User: How does a binder hold on to a stretch of β-strands where greasy leucines lie among charged aspartates? It has to cover the first without stranding the second away from water or a hydrogen-bond partner. My target is a WYL domain-containing protein from Nocardia cyriacigeorgica, and my binder is a nanobody.

Target: MAFAALAACGDKPGAEPTKRLAEPHRLVAAGTRWYLIAFDNDRGDWRTFRLDRITTVHRTGVRVPARELPDGMNAAAWLTRSPRRTAGVRQARVLLHEPLTHAQHRLSAHQGILEPADDNTCLLTTYPDTPEYLAAQLAVLPIPYTLLDPPELAPLLRRLAERAMAALPDDH

Starting nanobody: EVQLVESGGGLVQAGGSLRLSCAASGSISDVVMMGWYRQAPGKQRVVVASITTSGKKYYSNSVKGRFTISRDNAKNTVYLQMNSLKPEDTAVYYCWLHLRGRPAYWGQGTQVTVSS

The two are predicted to dock like this:
């Protein structure tokens, strides 16, 4: 048995919060964030909301039958399976130009999951977050890397680098 | 220094296929990855597909299942087989290469135009 709730959410900085009628399902911790997985009654589909962007919650008092995630999927698997199905979040994948054994000692566990690739490279998959946060996280990585996906991070990284350079005086 | 020469672009109707090639030459020890970016008119350059030296392949979602990247290590050449082409695939396609810990090297680009 689950409760329907009305929540006000701030999807983007500076925007008016959007009210949503949803059925809460699970709270999931991933990376530095907490997420609410809920069925969005206004959209008729599953959504993932960042907990820190929910500004108010109003419990309607209406009880509804519990829903299951698609394919019997648990909440953690839902959160990480496809970031594009999750409102406002993405996962980045980058090829680090160092072996897994070296990268493990230079990165914190909160930055994502490391997997071997070639002998001298490894794959970092970030936890889900907004594209803007991911671009900042990637910009400060202490290891040279190649962006693999998603493609929309490339212009964000480019803009970050341009702003950083513009903040410096000329070298004359 | 590294040089990249792309070929294989052209005009094709929607649903058609093209195969791009990119040959790398010069000081190419320590290659960690090669791949393709594309730049549509009025847009910034974005990643399409990448391949490691061992042959692990990565695709953007917009091309997954339609494009296949491959490489010939002996020739230091990377290929992009583009099937089921759509008008939104119209772009200049750039070959690129990363040496370990160095900024990317870029080719001159090859135009791909997909007509409806």

Expert: The structures and the effect of every swap are computed predictions, not measurements. Numbering runs sequentially along each chain, with no antibody scheme. All swaps are in the nanobody, and each mutant is compared with the parent, the best design so far.

User: Is Y58I a gain-of-affinity swap?

Expert: No, it reduces predicted affinity. Tyr58, in the binder's CDR2 loop, rests against target Leu123 and Leu148, and the mutant has no reliable placement on the target. In this parent, the smaller isoleucine may cover those leucines less well.

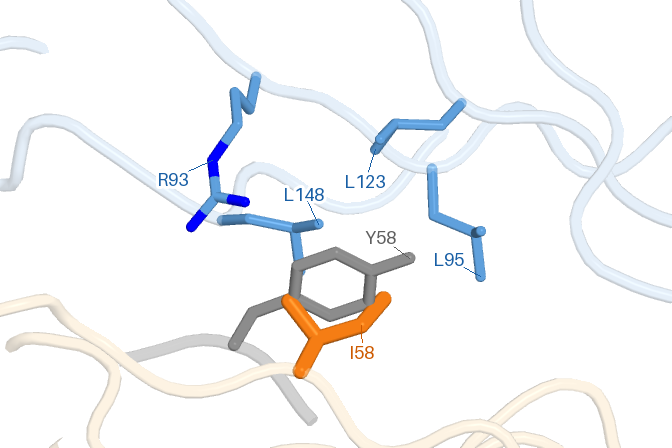
Y58I, with the old side chain gray, the new one orange, and target Arg93, Leu95, Leu123 and Leu148 blue. Only one of the repeated predictions is pictured each time, with dashes for its possible hydrogen bonds; the text counts only contacts that most of the models share.

User: So if I introduce T52S, Y59K, H98E and R100V together, does binding go down?

Expert: Yes, predicted binding drops. In the parent's CDR2, Thr52 meets target Leu95 and Asp118, while Tyr59 grazes target Asp149. In CDR3, His98 hydrogen-bonds to target Thr146, and Arg100 to the backbone of target His97. Valine cannot make that last bond, but the mutant's pose is uncertain and no single swap can be blamed.

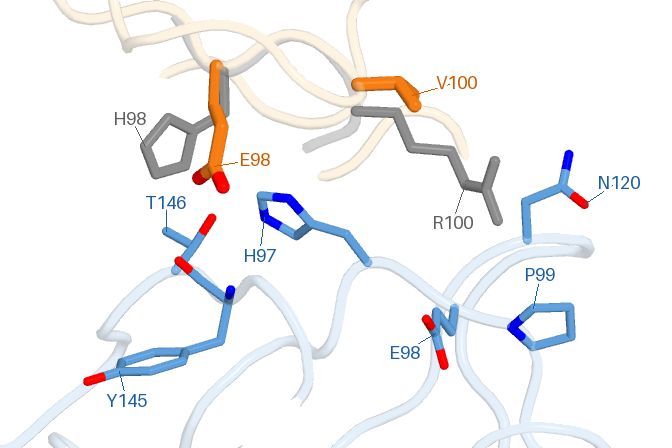
H98E and R100V laid onto the parent's pose, near target His97, Glu98, Tyr145 and Thr146.

User: What happens to affinity when T52Y is introduced?

Expert: Predicted affinity falls. Binder Thr52 both touches target Leu95 and hydrogen-bonds to target Asp118, which suits a small side chain bearing a methyl and a hydroxyl. Tyrosine's contacts are unresolved, but its hydroxyl probably lies too far out to do the same job.

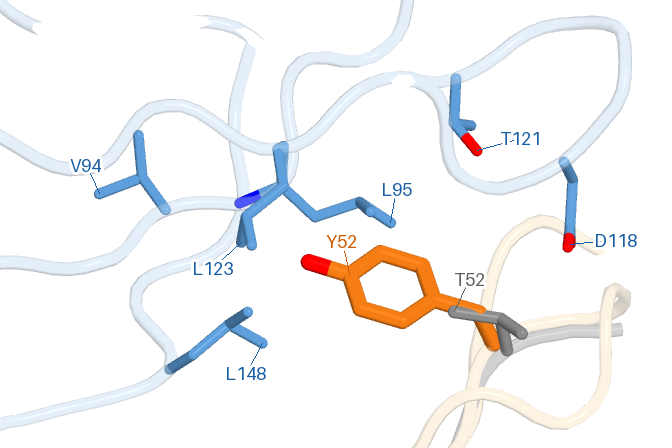
T52Y laid onto the parent's pose, near target Leu95, Asp118, Thr121 and Leu123.

User: Does S54I gain affinity?

Expert: No, it is predicted to lose some. Ser54 in CDR2 hydrogen-bonds to target Asp118 through both backbone and side chain. The mutant cannot be placed with confidence; a bulky, branched hydrocarbon may crowd the carboxylate or strain the loop.

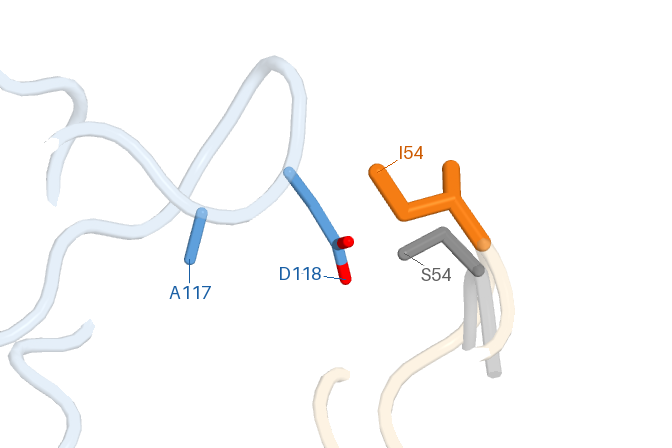
S54I beside target Ala117 and Asp118.

User: If I introduce Y59K alone, does binding go down?

Expert: Yes, modelled binding drops. Binder Tyr59 only brushes target Asp149, and there is no dependable pose with lysine, so the contacts do not explain the loss.

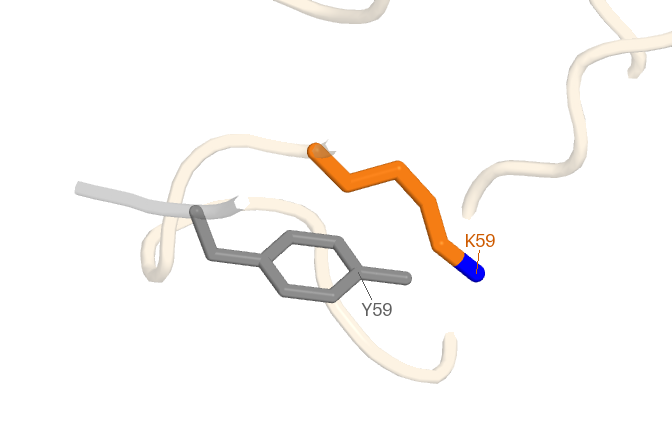
Y59K, with no target residue close enough to draw.

User: What happens to affinity with V32H?

Expert: Computed affinity falls. Val32 in CDR1 nestles against target His97 and Thr121. Where the new histidine would sit is unclear, but a larger, more polar ring may fit that spot poorly.

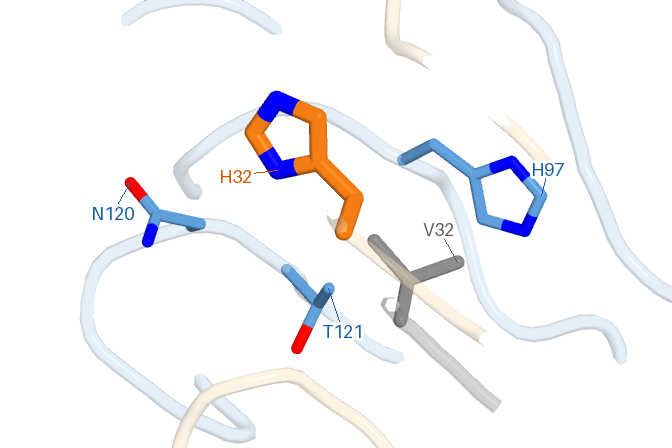
V32H with target His97, Asn120 and Thr121.

User: Is T52G a gain-of-affinity swap?

Expert: No, it reduces predicted affinity and leaves the binding mode uncertain. Glycine has no side chain to offer target Leu95 or Asp118. Since tyrosine also loses here, binder position 52 seems to need something close to threonine in size and chemistry.

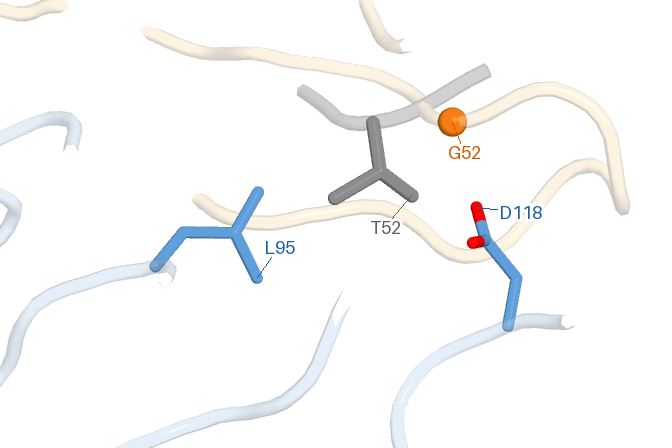
T52G with target Leu95 and Asp118.

User: So if I introduce H98W, does binding go down?

Expert: Yes, it is expected to drop. Binder His98 lies against target His97 and Thr146 and hydrogen-bonds to the latter. No trustworthy pose emerges for tryptophan, whose larger ring may be unable to keep that bonding geometry.

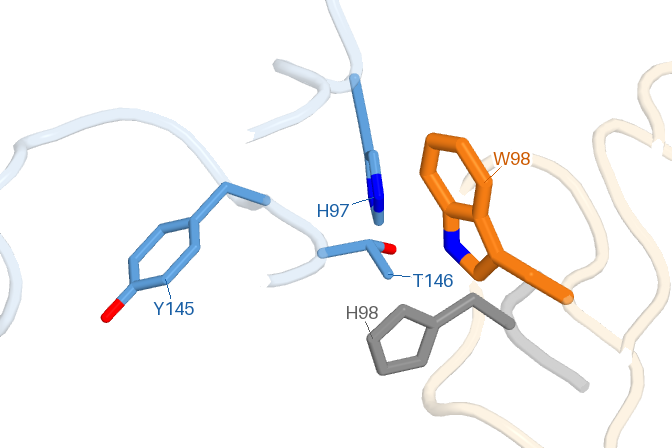
H98W with target His97, Tyr145 and Thr146.

User: What does Y58P do to affinity?

Expert: Predicted affinity falls. The binder gives up the ring that covers target Leu123 and Leu148, and its new contacts are unknown. Proline also lacks a backbone NH and restricts the chain, which could distort this end of CDR2.

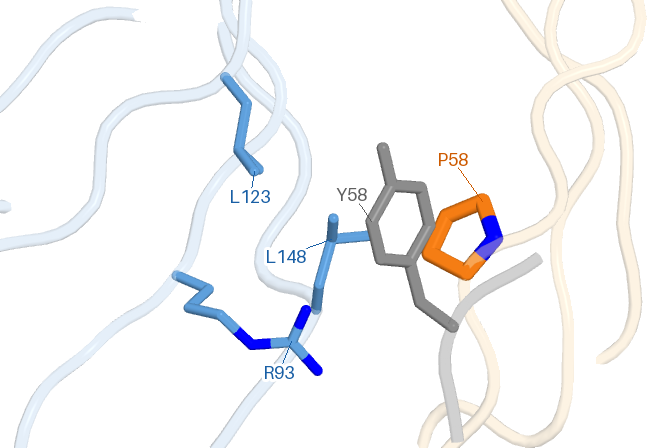
Y58P with target Arg93, Leu123 and Leu148.

User: Is S54G a gain-of-affinity swap?

Expert: Yes, predicted affinity improves, and this mutant becomes the parent. Binder Gly54 loses serine's side-chain hydrogen bond to target Asp118 but keeps the backbone one. Glycine may let the loop turn more comfortably around the aspartate, which would also fit the loss with isoleucine.

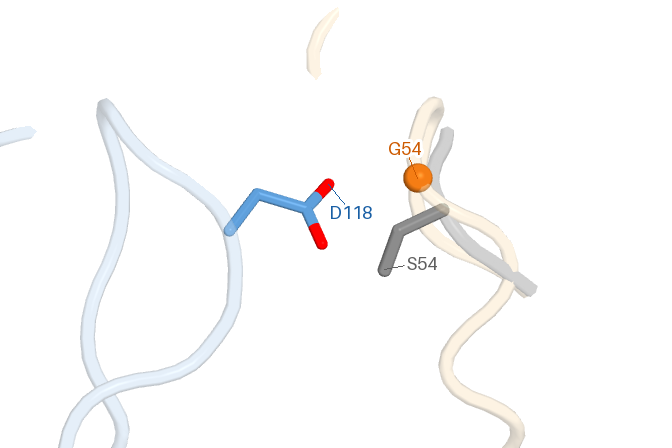
S54G beside target Asp118.

User: If I add M33I, does binding go down?

Expert: No, modelled binding goes up, and M33I is carried forward with S54G. In CDR1, Met33 reaches target Leu95, Thr146 and Leu148, whereas Ile33 lets go of Leu148. The binder's framework makes up ground: its Val47 now meets target Leu148, its Ser60 meets target Pro151, and its Arg45 backbone hydrogen-bonds to target Arg158. The shorter, stiffer side chain may let the framework settle closer.

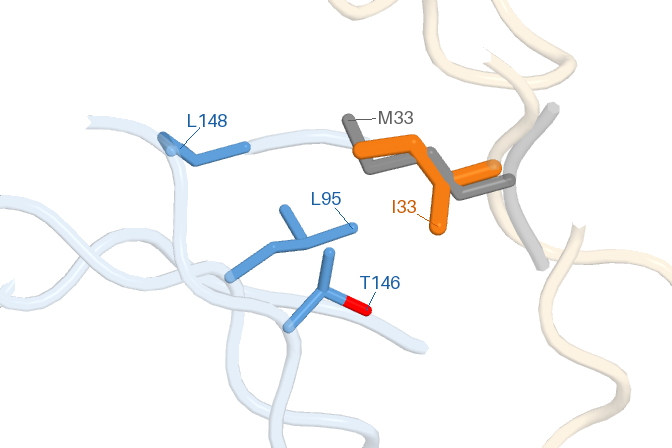
M33I with target Leu95, Thr146 and Leu148.

User: What happens when V32I, Y58F, H98K and G101N go in together?

Expert: Predicted affinity falls sharply. In the parent, binder Val32, His98 and the Gly101 backbone all engage target His97, while binder Tyr58 covers the leucine patch. The mutant has no convincing pose. Changing so much around one histidine may be the trouble, but these swaps' effects cannot be separated.

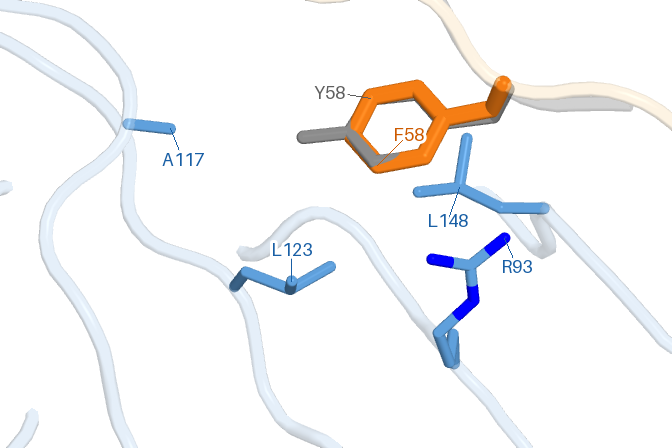
Y58F with target Arg93, Ala117, Leu123 and Leu148.

User: Does K56T gain affinity?

Expert: No, it reduces computed affinity. Lys56 in CDR2 leans on target Ala117, while threonine only skims target Ala117 and Asp118. The backbone bonds from binder Thr53 to target Asp118 and from binder Arg45 to target Arg158 disappear, as does the contact of binder Val47 with target Leu148. In this parent, the shorter side chain seems to loosen the wider fit.

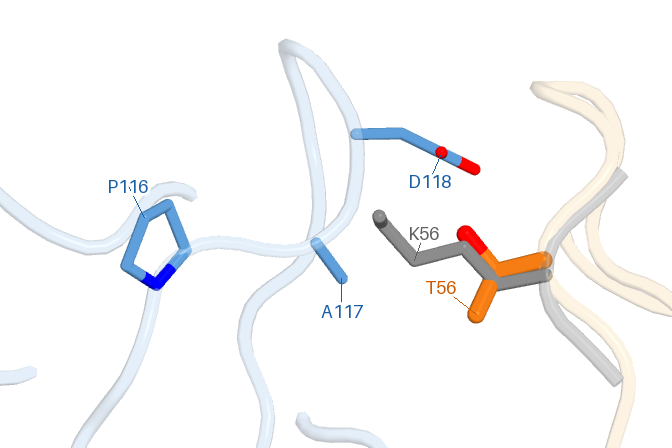
K56T with target Pro116, Ala117 and Asp118.

User: So if I introduce S50T, T53R, K56T and Y58I together, does binding go down?

Expert: No, predicted binding goes up, and all four swaps join the parent. The nanobody shifts on the target. Its Thr56 now sits against target Ala117 and hydrogen-bonds to that residue's backbone, and its Ile58 keeps target Leu148 but not Leu123. Binder Arg53 only grazes target Asp118, without Thr53's backbone bond, and binder Thr50, like the serine before it, hardly reaches target Leu148.

Elsewhere, binder Tyr37 gains a hydrogen bond to the backbone of target Leu147, binder Gln44 moves from target Pro155 to Pro151, and binder Val47 adds target Asp149. Binder Val32 leaves target Thr121, and binder Arg45 loses its bond to target Arg158. K56T and Y58I each lose as single swaps, so their effect apparently depends on their neighbours and the pose. No one swap earns the credit.

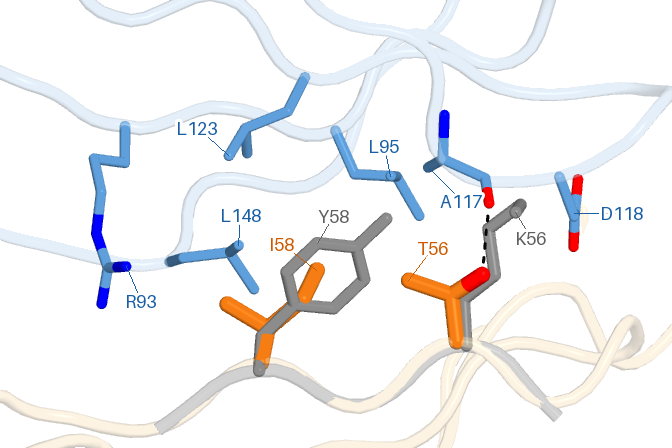
Y58I and K56T, with the old binder laid onto the new pose, near target Ala117, Asp118, Leu123 and Leu148.

User: What happens to affinity with T56V?

Expert: Predicted affinity holds about steady, and the parent keeps Thr56. Valine cannot hydrogen-bond to the backbone of target Ala117, but it lies against target Ala117 and Asp118. The small, branched shape may matter more here than the hydroxyl.

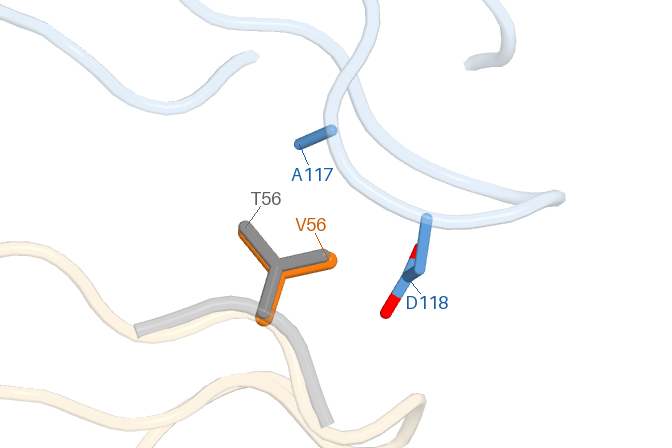
T56V beside target Ala117 and Asp118.

User: Is R100K a gain-of-affinity swap?

Expert: No, modelled affinity is essentially unchanged, so the parent stays. Binder Arg100 hydrogen-bonds to the backbone of target His97, while lysine just brushes target His97 and Pro144. That bond seems to add little, at least when a long, positive side chain remains.

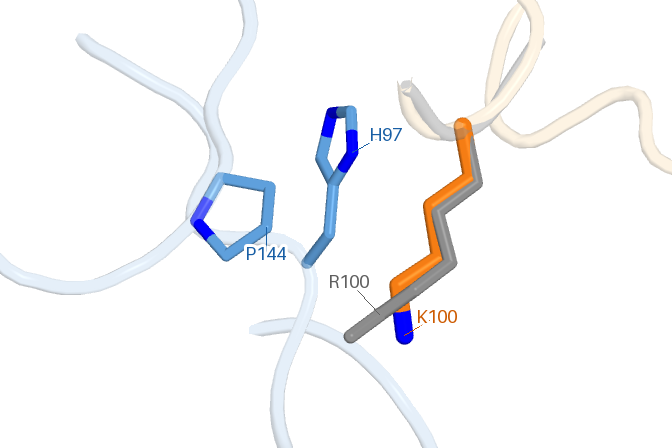
R100K with target His97 and Pro144.

User: If I introduce T52D, G54F, I58V and L99I, does binding go down?

Expert: Yes, predicted binding drops steeply. The parent's Thr52 and Gly54 both bond to target Asp118, its Ile58 touches target Leu148, and its Leu99 skims target His97. The mutant's placement is unreliable. A like charge and a bulky ring beside that aspartate are plausible causes, though neither is isolated.

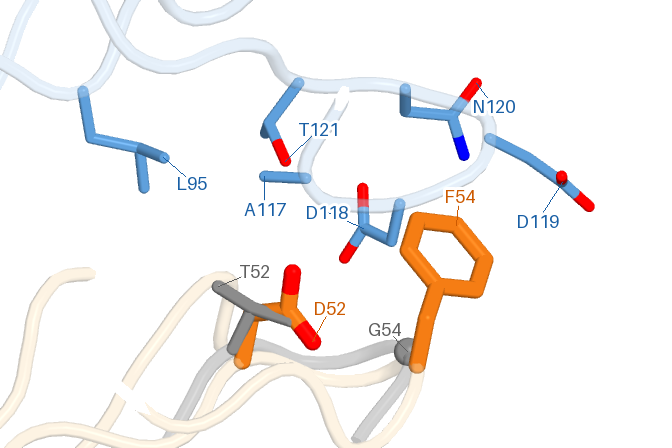
G54F and T52D laid onto the parent's pose, near target Leu95, Ala117, Asp118 and Asp119.

User: What happens to affinity with K57A?

Expert: It is predicted to hold roughly steady, and the swap is not kept. Neither lysine nor alanine at this CDR2 position makes a persistent contact with the target.

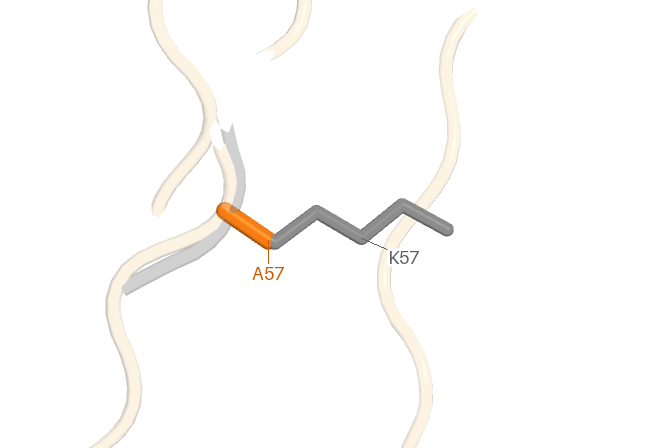
K57A, with no target residue near enough to show.

User: Which design comes out best, and what does this target want?

Expert: The best carries M33I, S50T, T53R, S54G, K56T and Y58I. It is predicted to bind far better than the start, with moderate confidence in the modelled interface.

Final nanobody: EVQLVESGGGLVQAGGSLRLSCAASGSISDVVIMGWYRQAPGKQRVVVATITRGGTKIYSNSVKGRFTISRDNAKNTVYLQMNSLKPEDTAVYYCWLHLRGRPAYWGQGTQVTVSS

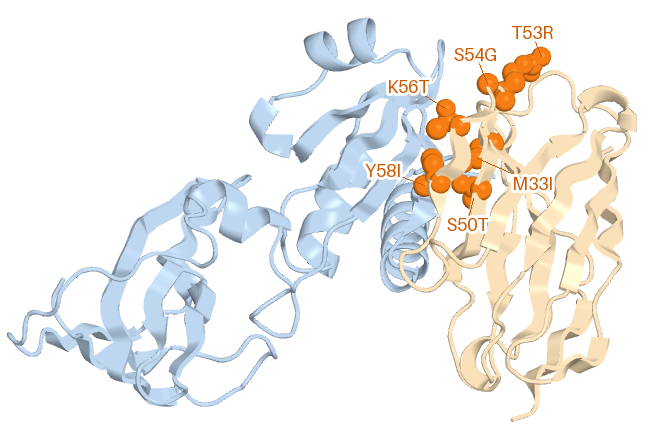
The whole final complex, with the target pale blue, the binder pale orange, and side chains that differ from the start as orange spheres.

The predictions favor compact hydrophobic side chains over the target's strands: binder Ile33 on target Leu95 and Thr146, and binder Val47 and Ile58 on target Leu148, though Ile58 is favored only alongside its companion swaps. The framework extends the interface, with binder Tyr37 bonding to the backbone of target Leu147, and binder Gln44 and Val46 against target Pro151.

Around target Ala117 and Asp118, they favor small binder residues: threonine at 52, glycine at 54 and, in the shifted pose, threonine or valine at 56. Near target His97 and Thr146, they favor keeping binder Val32 and His98, while either arginine or lysine serves at 100. They argue against bulk at binder positions 52, 54 and 98, and against glycine at 52, histidine at 32, proline at 58 and lysine at 59.